Changing a helical minibinder against a Xanthocytophaga leucine-rich repeat protein

Target, a leucine-rich repeat domain-containing protein from Xanthocytophaga: MNPQQDFLLEETEEQLQLLANIRRLITSDDEINCKMAIEIMKGGGVPPQLVEDLIIYSKTLSNSAIRAAIRKLLEKQALFEWHTIILDTTAFVNIETAKEKDIREKMARMIQRVGWQELASLGYLLFRRFGKGLSFILSYPQNNPYRIKAMEMITHDGYLDFHKGVGYTNRKDGSLGWSTPVKTGIAFPDDHPQAATLKSINFHNCKLTSVSPKVKVFENLEELDLSHNHLKSLPPAMAHLPKLRKLDLSNNQITTFPTVLLKMTSLEELDLRGNISNRGNNIENFIPEEFFKALPNCKVKIY

Starting binder, 75 residues: MDKKTIKEKIAEFKKKKDELADILRNGNLSPEEYEKIKKKFIKTVKLINILYDILEGEDLEEKYQEALDDLKDDD

The two are predicted to dock like this:
Amino acid sequence: MNPQQDFLLEETEEQLQLLANIRRLITSDDEINCKMAIEIMKGGGVPPQLVEDLIIYSKTLSNSAIRAAIRKLLEKQALFEWHTIILDTTAFVNIETAKEKDIREKMARMIQRVGWQELASLGYLLFRRFGKGLSFILSYPQNNPYRIKAMEMITHDGYLDFHKGVGYTNRKDGSLGWSTPVKTGIAFPDDHPQAATLKSINFHNCKLTSVSPKVKVFENLEELDLSHNHLKSLPPAMAHLPKLRKLDLSNNQITTFPTVLLKMTSLEELDLRGNISNRGNNIENFIPEEFFKALPNCKVKIY
Amino acid sequence: MDKKTIKEKIAEFKKKKDELADILRNGNLSPEEYEKIKKKFIKTVKLINILYDILEGEDLEEKYQEALDDLKDDD
């Protein structure tokens, strides 16, 4: 490790202290402190490292006079690409409690004045800072750099995006969830770069016809919802999920008991309801005795 | 001004804004030329925003004329 190289690539300790001071003052509940931060930047210029923070504050601080003063600072000192955003006075006060629908609608009204590409950068800044506005960002093409950045953050927190425009749950415990995608086919993701961090995957109603053998890359997976799909079988690779506790296979097209389940001895809950044998019987009523011997504590859902 | 005329002026100045942005992005400009064009770009965006406010019912026609005159002084 070379601390001299790290110093050359990062701000000095004195610069970091100045930035922290300005951030503390500008976000203070005391208007006098906010005005002090503004005067410091009037005299010494806006540090380039604070431009994105100030754009955020110009939209989100409760005090409208302070928001306006920040916009005036930015007008003089920001790159020209930011100016349609800076000159737009739309505010997102109380963004921490706002619903995604309301954020998306407000941003949609800004498109005419701000421009669609510029508004993507604001959307990313608000998402990065507050975890809000994801549904707006997902309206962008998949190659948009701000959408890519937002998806990388979600993936780092254990999120997978299989569907365009579907709602998500960002879970800090390493789980993922999303609402059902109603009309697109989805391949099971067998090469997700964060696969080892996932504890929960929800593929409810995703039109899956098979499970990829690469499911085994999810080595820490504890819960898997495969309900309401078109599955006819399970791959032998399912046996390589050593921590899987809950498996929902309900409402699929499985006509015979999947024998790989005998090897999945970590299971604590299994749901096979809504799978009908070729003879018209519920397959959960015909589980082999060997399963109960191998998994004596597994609760099998029944009607 | 009626709403049709306001919308036509917005479209005209949006085209000018896009031309100025292209110059700022792709031009071989001296620092002085860059700042001159950047000021023109900012004034053009402000003018467009005033027109949107008028379209939404605000009484800003005097402010619009002042902004328009200020933009023309750069030529």

The site centered on the target's helical residues Glu75, Phe80, His83, Thr84 and Leu87, with Gln112 and Arg113 on another helical stretch. The binder's first helix laid Leu24 and Arg25 against Phe80. Its second helix ran across the site, from Lys38 at the target's Ala78 loop to Asp53 and Glu56, both salt-bridged to Arg113. All structures and binding outcomes here were computed from models, and none was measured.

Candidate 1. Summary for Lys38Arg: a predicted improvement over the starting binder. Lys38, on the second helix, had hydrogen-bonded to the target's Ala78 backbone and rested against Phe80. Arginine instead bonded to the Glu75 backbone and to His83. Its longer reach and branched hydrogen-bond donor group may have suited that spacing. This became the best design so far.

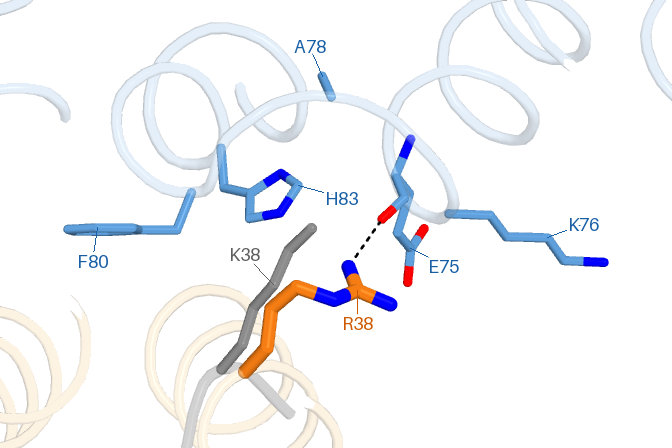
Lys38Arg near the target's Glu75, Ala78, Phe80 and His83, with the old side chain gray, the new one orange and target residues blue. The close-ups each come from a single predicted structure, whose polar contacts are dashed; a bond that most other predictions lack is treated as absent in the text.

Candidate 2. The variant with Arg25Val and Val45Thr was predicted to bind far less strongly than the best design so far, and was dropped. Arg25 had lain against the target's Phe80, and Val45, on the second helix, against Thr84 and Leu87. The model could not place the variant reliably. Shortening one side chain and putting a hydroxyl into a largely nonpolar contact could each have hurt.

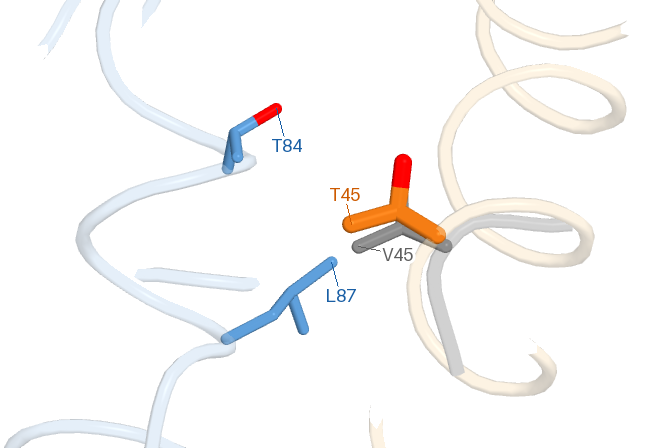
Val45Thr beside the target's Thr84 and Leu87.

Candidate 3. With Lys46Arg, Asp53His and Glu56Asp applied, predicted binding went down sharply. All three sat on the second helix and had formed salt bridges: Lys46 with the target's Glu75, and the two acids with Arg113. No dependable binding arrangement emerged. Removing one negative charge and shortening the other may have loosened the hold on Arg113, though no single change could be blamed. The set was discarded.

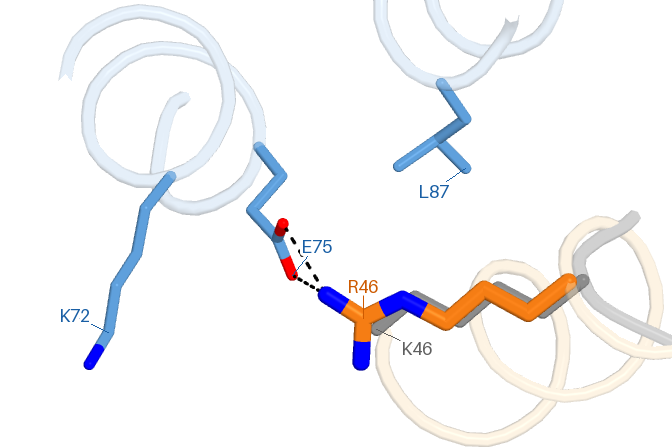
Lys46Arg near the target's Lys72, Glu75 and Leu87.

Candidate 4. Summary for Tyr34Phe with Arg38His: a predicted setback, so neither was kept. Position 34, early in the second helix, only grazed the target's Phe80 with either ring. His38 leaned on Phe80 but lacked arginine's hydrogen bonds to Glu75 and His83, and the binder's Phe41 lost contact with His83. The shorter, mostly uncharged histidine seemed the likelier cause, although it was not tested alone.

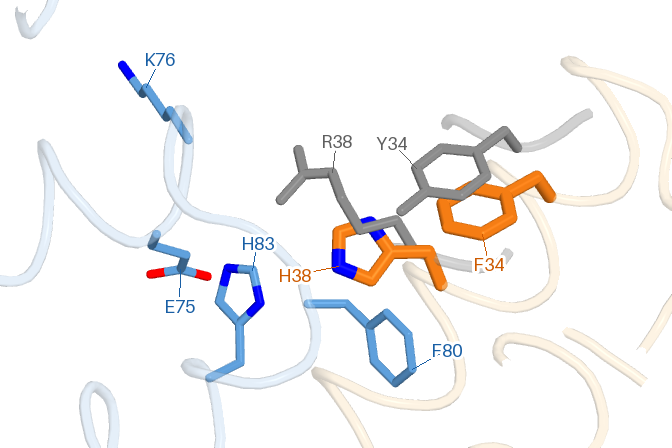
Arg38His and Tyr34Phe near the target's Glu75, Lys76, Phe80 and His83.

Candidate 5. The Lys17Thr and Tyr34Leu variant probably bound much less strongly, according to the model, and was set aside. Lys17, on the first helix, had only brushed the target's Thr84, as Tyr34 had Phe80. The variant's position on the target was uncertain, and such faint contacts did not explain so large a loss.

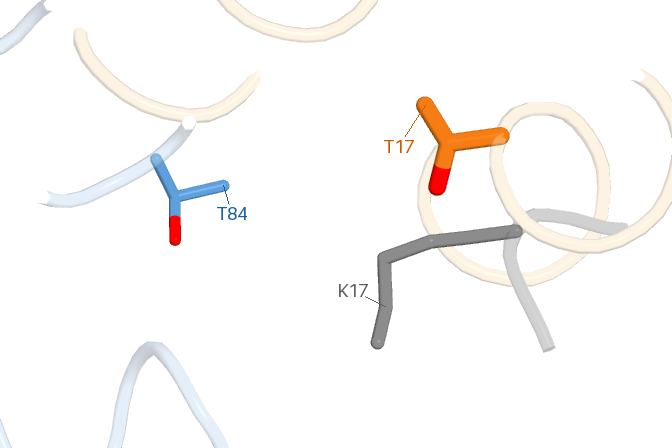
Lys17Thr beside the target's Thr84.

Candidate 6. When Phe41Asn was applied, predicted binding went up. Phe41, on the second helix, had pressed against the target's Phe80 and His83, whereas the smaller, polar asparagine hydrogen-bonded to His83. The binder's Arg38 gave up its own bond to His83 and added bonds to the Lys76 and Ala78 backbone, while Lys17 settled against Thr84. Removing the ring may have let the helices seat better while supplying His83 with a polar partner. The change was carried forward.

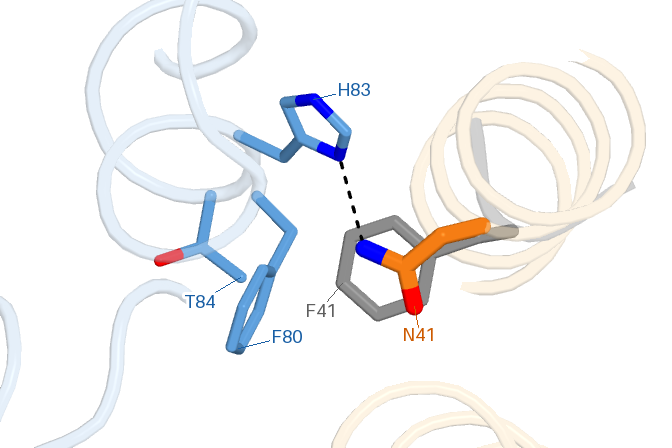
Phe41Asn among the target's Phe80, His83 and Thr84.

Candidate 7. Summary for Arg38Lys with Ile42Trp: a predicted improvement, and both were kept. The restored lysine held the backbone bonds to the target's Lys76 and Ala78, lost the one to Glu75, and lay against His83. One turn along the helix, tryptophan retained isoleucine's contacts with Glu75 and His83 and extended to Ile86 and Leu87. The binder's Val45 also reached His83 and Asn49 bonded to the Leu87 backbone, although Lys46 lost its salt bridge. The broad indole ring plausibly covered more nonpolar surface, but this pair did not separate its effect from the lysine's.

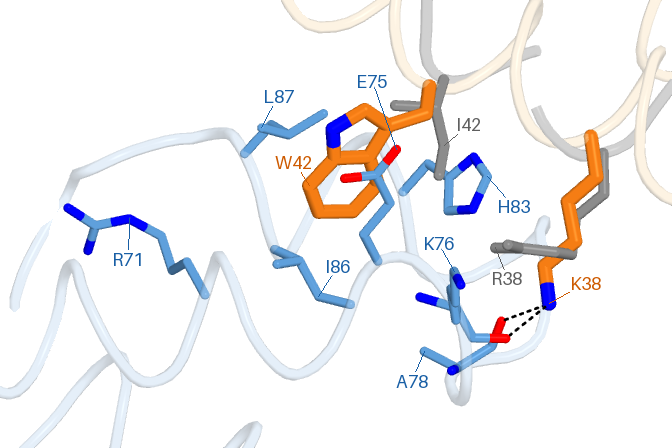
Arg38Lys and Ile42Trp near the target's Glu75, Lys76, Ala78, His83, Ile86 and Leu87.

Candidate 8. The variant combining Lys46Arg, Asn49Ser and Asp53Gln was expected to bind more strongly, and became the best design so far. Along the second helix, Arg46 lay against the target's Leu87, which lysine had scarcely reached. Ser49 preserved the hydrogen bond to the Leu87 backbone with a shorter side chain. Gln53 gave up the Arg113 salt bridge and just grazed Thr89. A closer fit around Leu87 may have outweighed that loss, though the credit belonged to the set. Lys46Arg had also appeared in candidate 3, so it was not harmful in every setting.

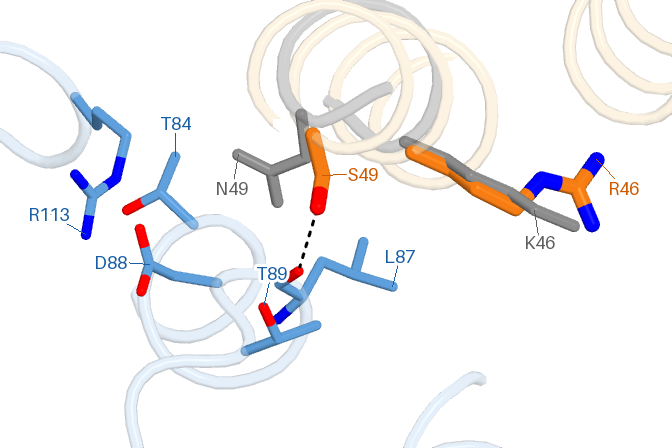
Asn49Ser and Lys46Arg near the target's Leu87, Asp88, Thr89 and Arg113.

Candidate 9. With Trp42His applied, predicted binding fell steeply, and tryptophan stayed. In the best design so far, Trp42 touched the target's Arg71, Leu74, Glu75, His83, Ile86 and Leu87. The histidine variant could not be positioned with confidence. Its smaller, more polar ring presumably could not cover the same surface.

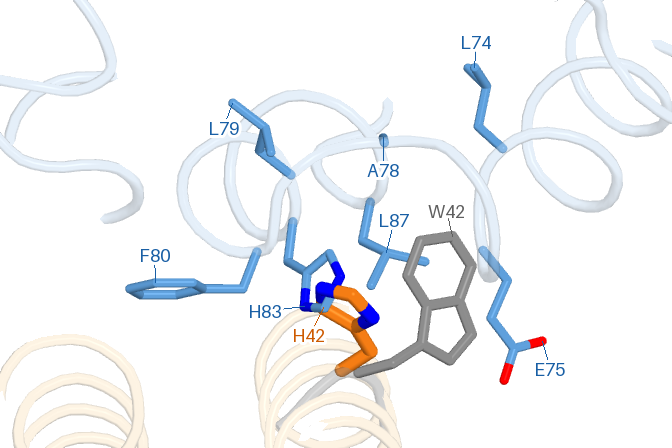
Trp42His laid onto the earlier design's pose, near the target's Leu74, Glu75, His83 and Leu87.

Candidate 10. Summary for Ala21Tyr, Tyr52Glu and Glu56Asp: a large predicted setback, and none was kept. Ala21, on the first helix, had sat against the target's Phe80. At the far end of the interface, Tyr52 had lain along Arg113 while Glu56 paired with its charge. The model found no convincing placement for the variant. Crowding at Phe80, loss of the ring beside Arg113 and the shorter acid were all possible causes.

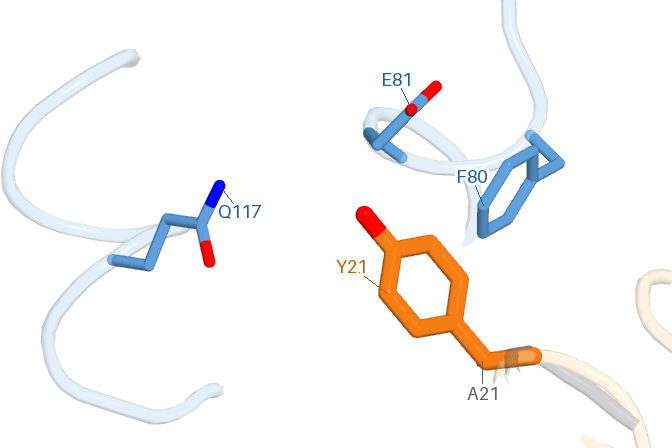
Ala21Tyr laid onto the earlier design's pose, near the target's Phe80, Glu81 and Gln117.

Candidate 11. The Leu24Ala variant was predicted to bind far less strongly and was dropped. Alanine still touched the target's Phe80 from the first helix, and the binder's Lys38 and Asn41 now met that ring too, but Arg25 lost contact with it. A methyl group likely covered the aromatic surface less well than leucine had, and the rearranged neighbors apparently did not compensate.

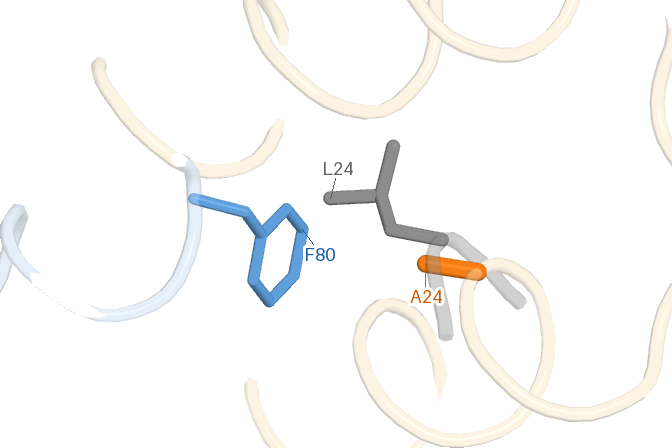
Leu24Ala beside the target's Phe80.

Candidate 12. When Arg46Trp was applied, expected binding went down steeply, so arginine remained. Arg46 had lain against the target's Leu87, and the variant yielded no trustworthy complex. A rigid, bulky ring may not have fitted where the flexible, charged chains of lysine and arginine had.

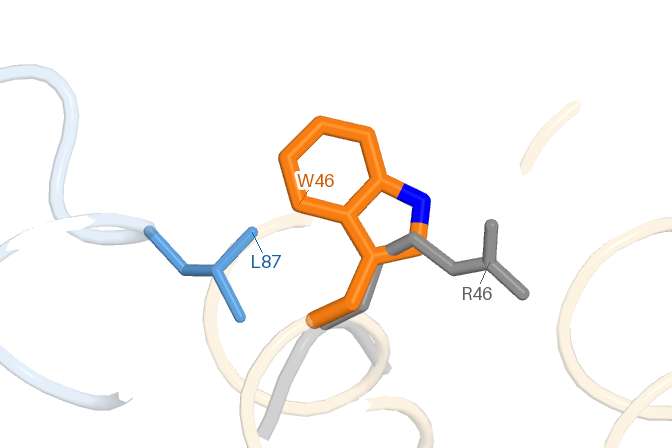
Arg46Trp laid onto the earlier design's pose, beside the target's Leu87.

Candidate 13. Summary for Leu24Trp: a large predicted setback, and leucine was retained. Tryptophan kept the contact with the target's Phe80 and reached Glu81, and the binder's Asn41 also touched Phe80. As with alanine, however, Arg25 came away from that ring. Together, the two variants suggested that position 24 needed a side chain of about leucine's size and shape.

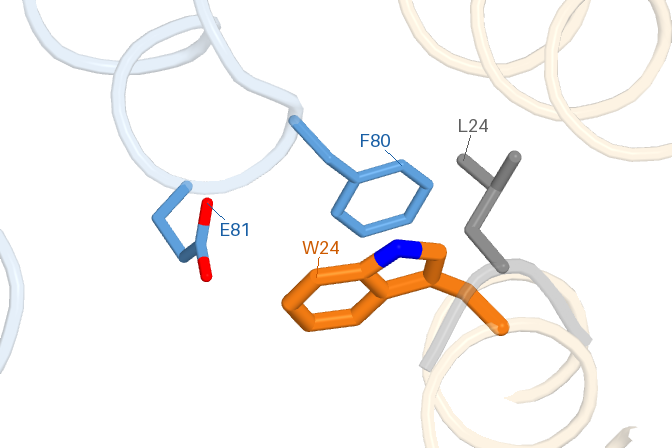
Leu24Trp beside the target's Phe80 and Glu81.

Candidate 14. The Trp42Ile variant probably bound far less strongly, by the model's estimate, and was not kept. It restored the starting residue, yet no reliable bound arrangement was found. Isoleucine presumably could not span the target surface from Arg71 to Leu87 as tryptophan had. Since it had been tolerated earlier, the surrounding changes may have left the binder dependent on the larger ring.

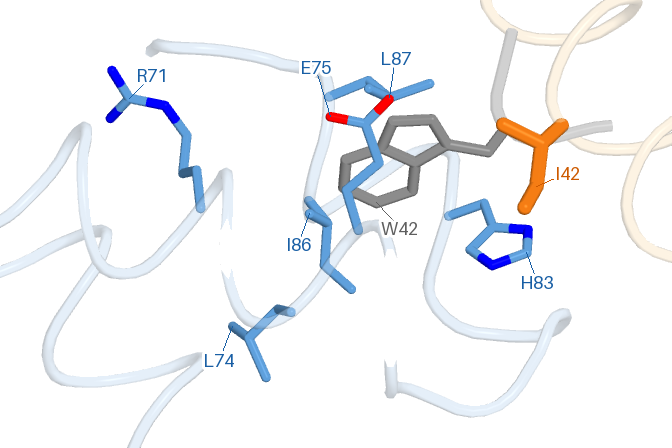
Trp42Ile among the target's Arg71, Leu74, Glu75, His83, Ile86 and Leu87.

Candidate 15. With Lys38Tyr applied, predicted binding dropped a long way, and lysine stayed. Tyrosine kept the bond to the target's Ala78 backbone, traded the Lys76 backbone bond for one to Glu75, and also bonded to His83. Its ring lay against Lys76, Phe80 and His83. These extensive contacts did not explain the loss. One possibility was that the exposed backbone carbonyls at this helix end favored a flexible, positive side chain, which would also fit candidates 1 and 4.

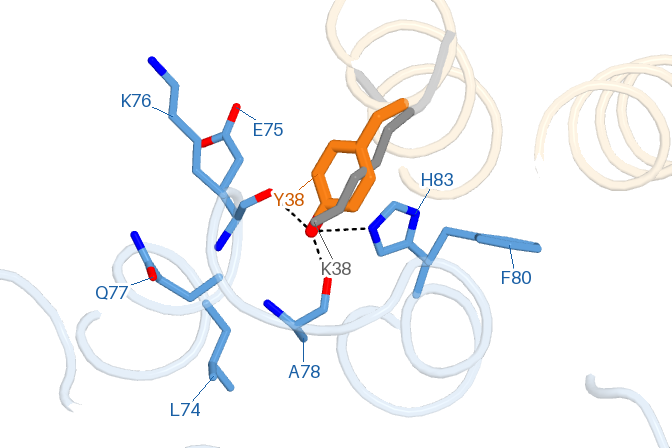
Lys38Tyr near the target's Glu75, Lys76, Ala78, Phe80 and His83.

The best design overall was candidate 8, which had a confidently modelled interface and was predicted to bind far better than the start. It carried Phe41Asn, Ile42Trp, Lys46Arg, Asn49Ser and Asp53Gln, with position 38 back at lysine.

Final binder: MDKKTIKEKIAEFKKKKDELADILRNGNLSPEEYEKIKKKNWKTVRLISILYQILEGEDLEEKYQEALDDLKDDD

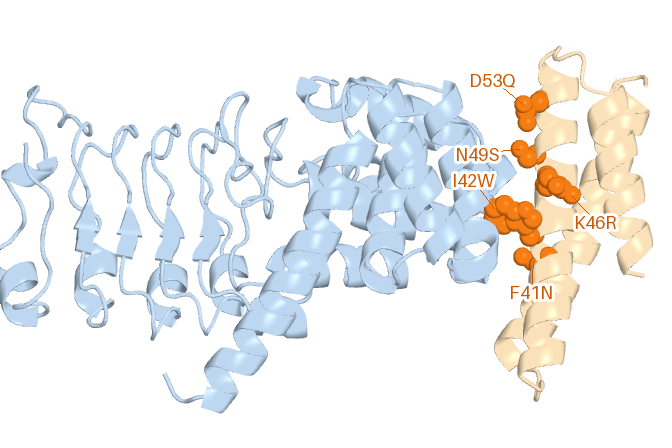
The whole final complex, with the target pale blue, the binder pale orange and the side chains that differ from the start as orange spheres.

The predictions favored a binder with tryptophan at position 42, spread over the target's Leu74, His83, Ile86 and Leu87, and a small polar asparagine at 41 to hydrogen-bond with His83. They favored lysine or arginine at 38, facing the backbone around Lys76 and Ala78, and a medium-sized leucine at 24 against Phe80. The best design also covered Phe80 with Ala21 and Arg25, met Leu87 with Val45, Arg46 and Ser49, and held Arg113 with Tyr52 and Glu56, although support for most of these came only from combined changes.

The clearest things to avoid, by these predictions, were histidine or isoleucine in place of Trp42, a much smaller or larger residue at 24, and a bulky aromatic ring at 38 or 46. Added contacts alone were a poor guide to predicted binding, and each side chain had to suit both its patch of target and its neighbors on the binder.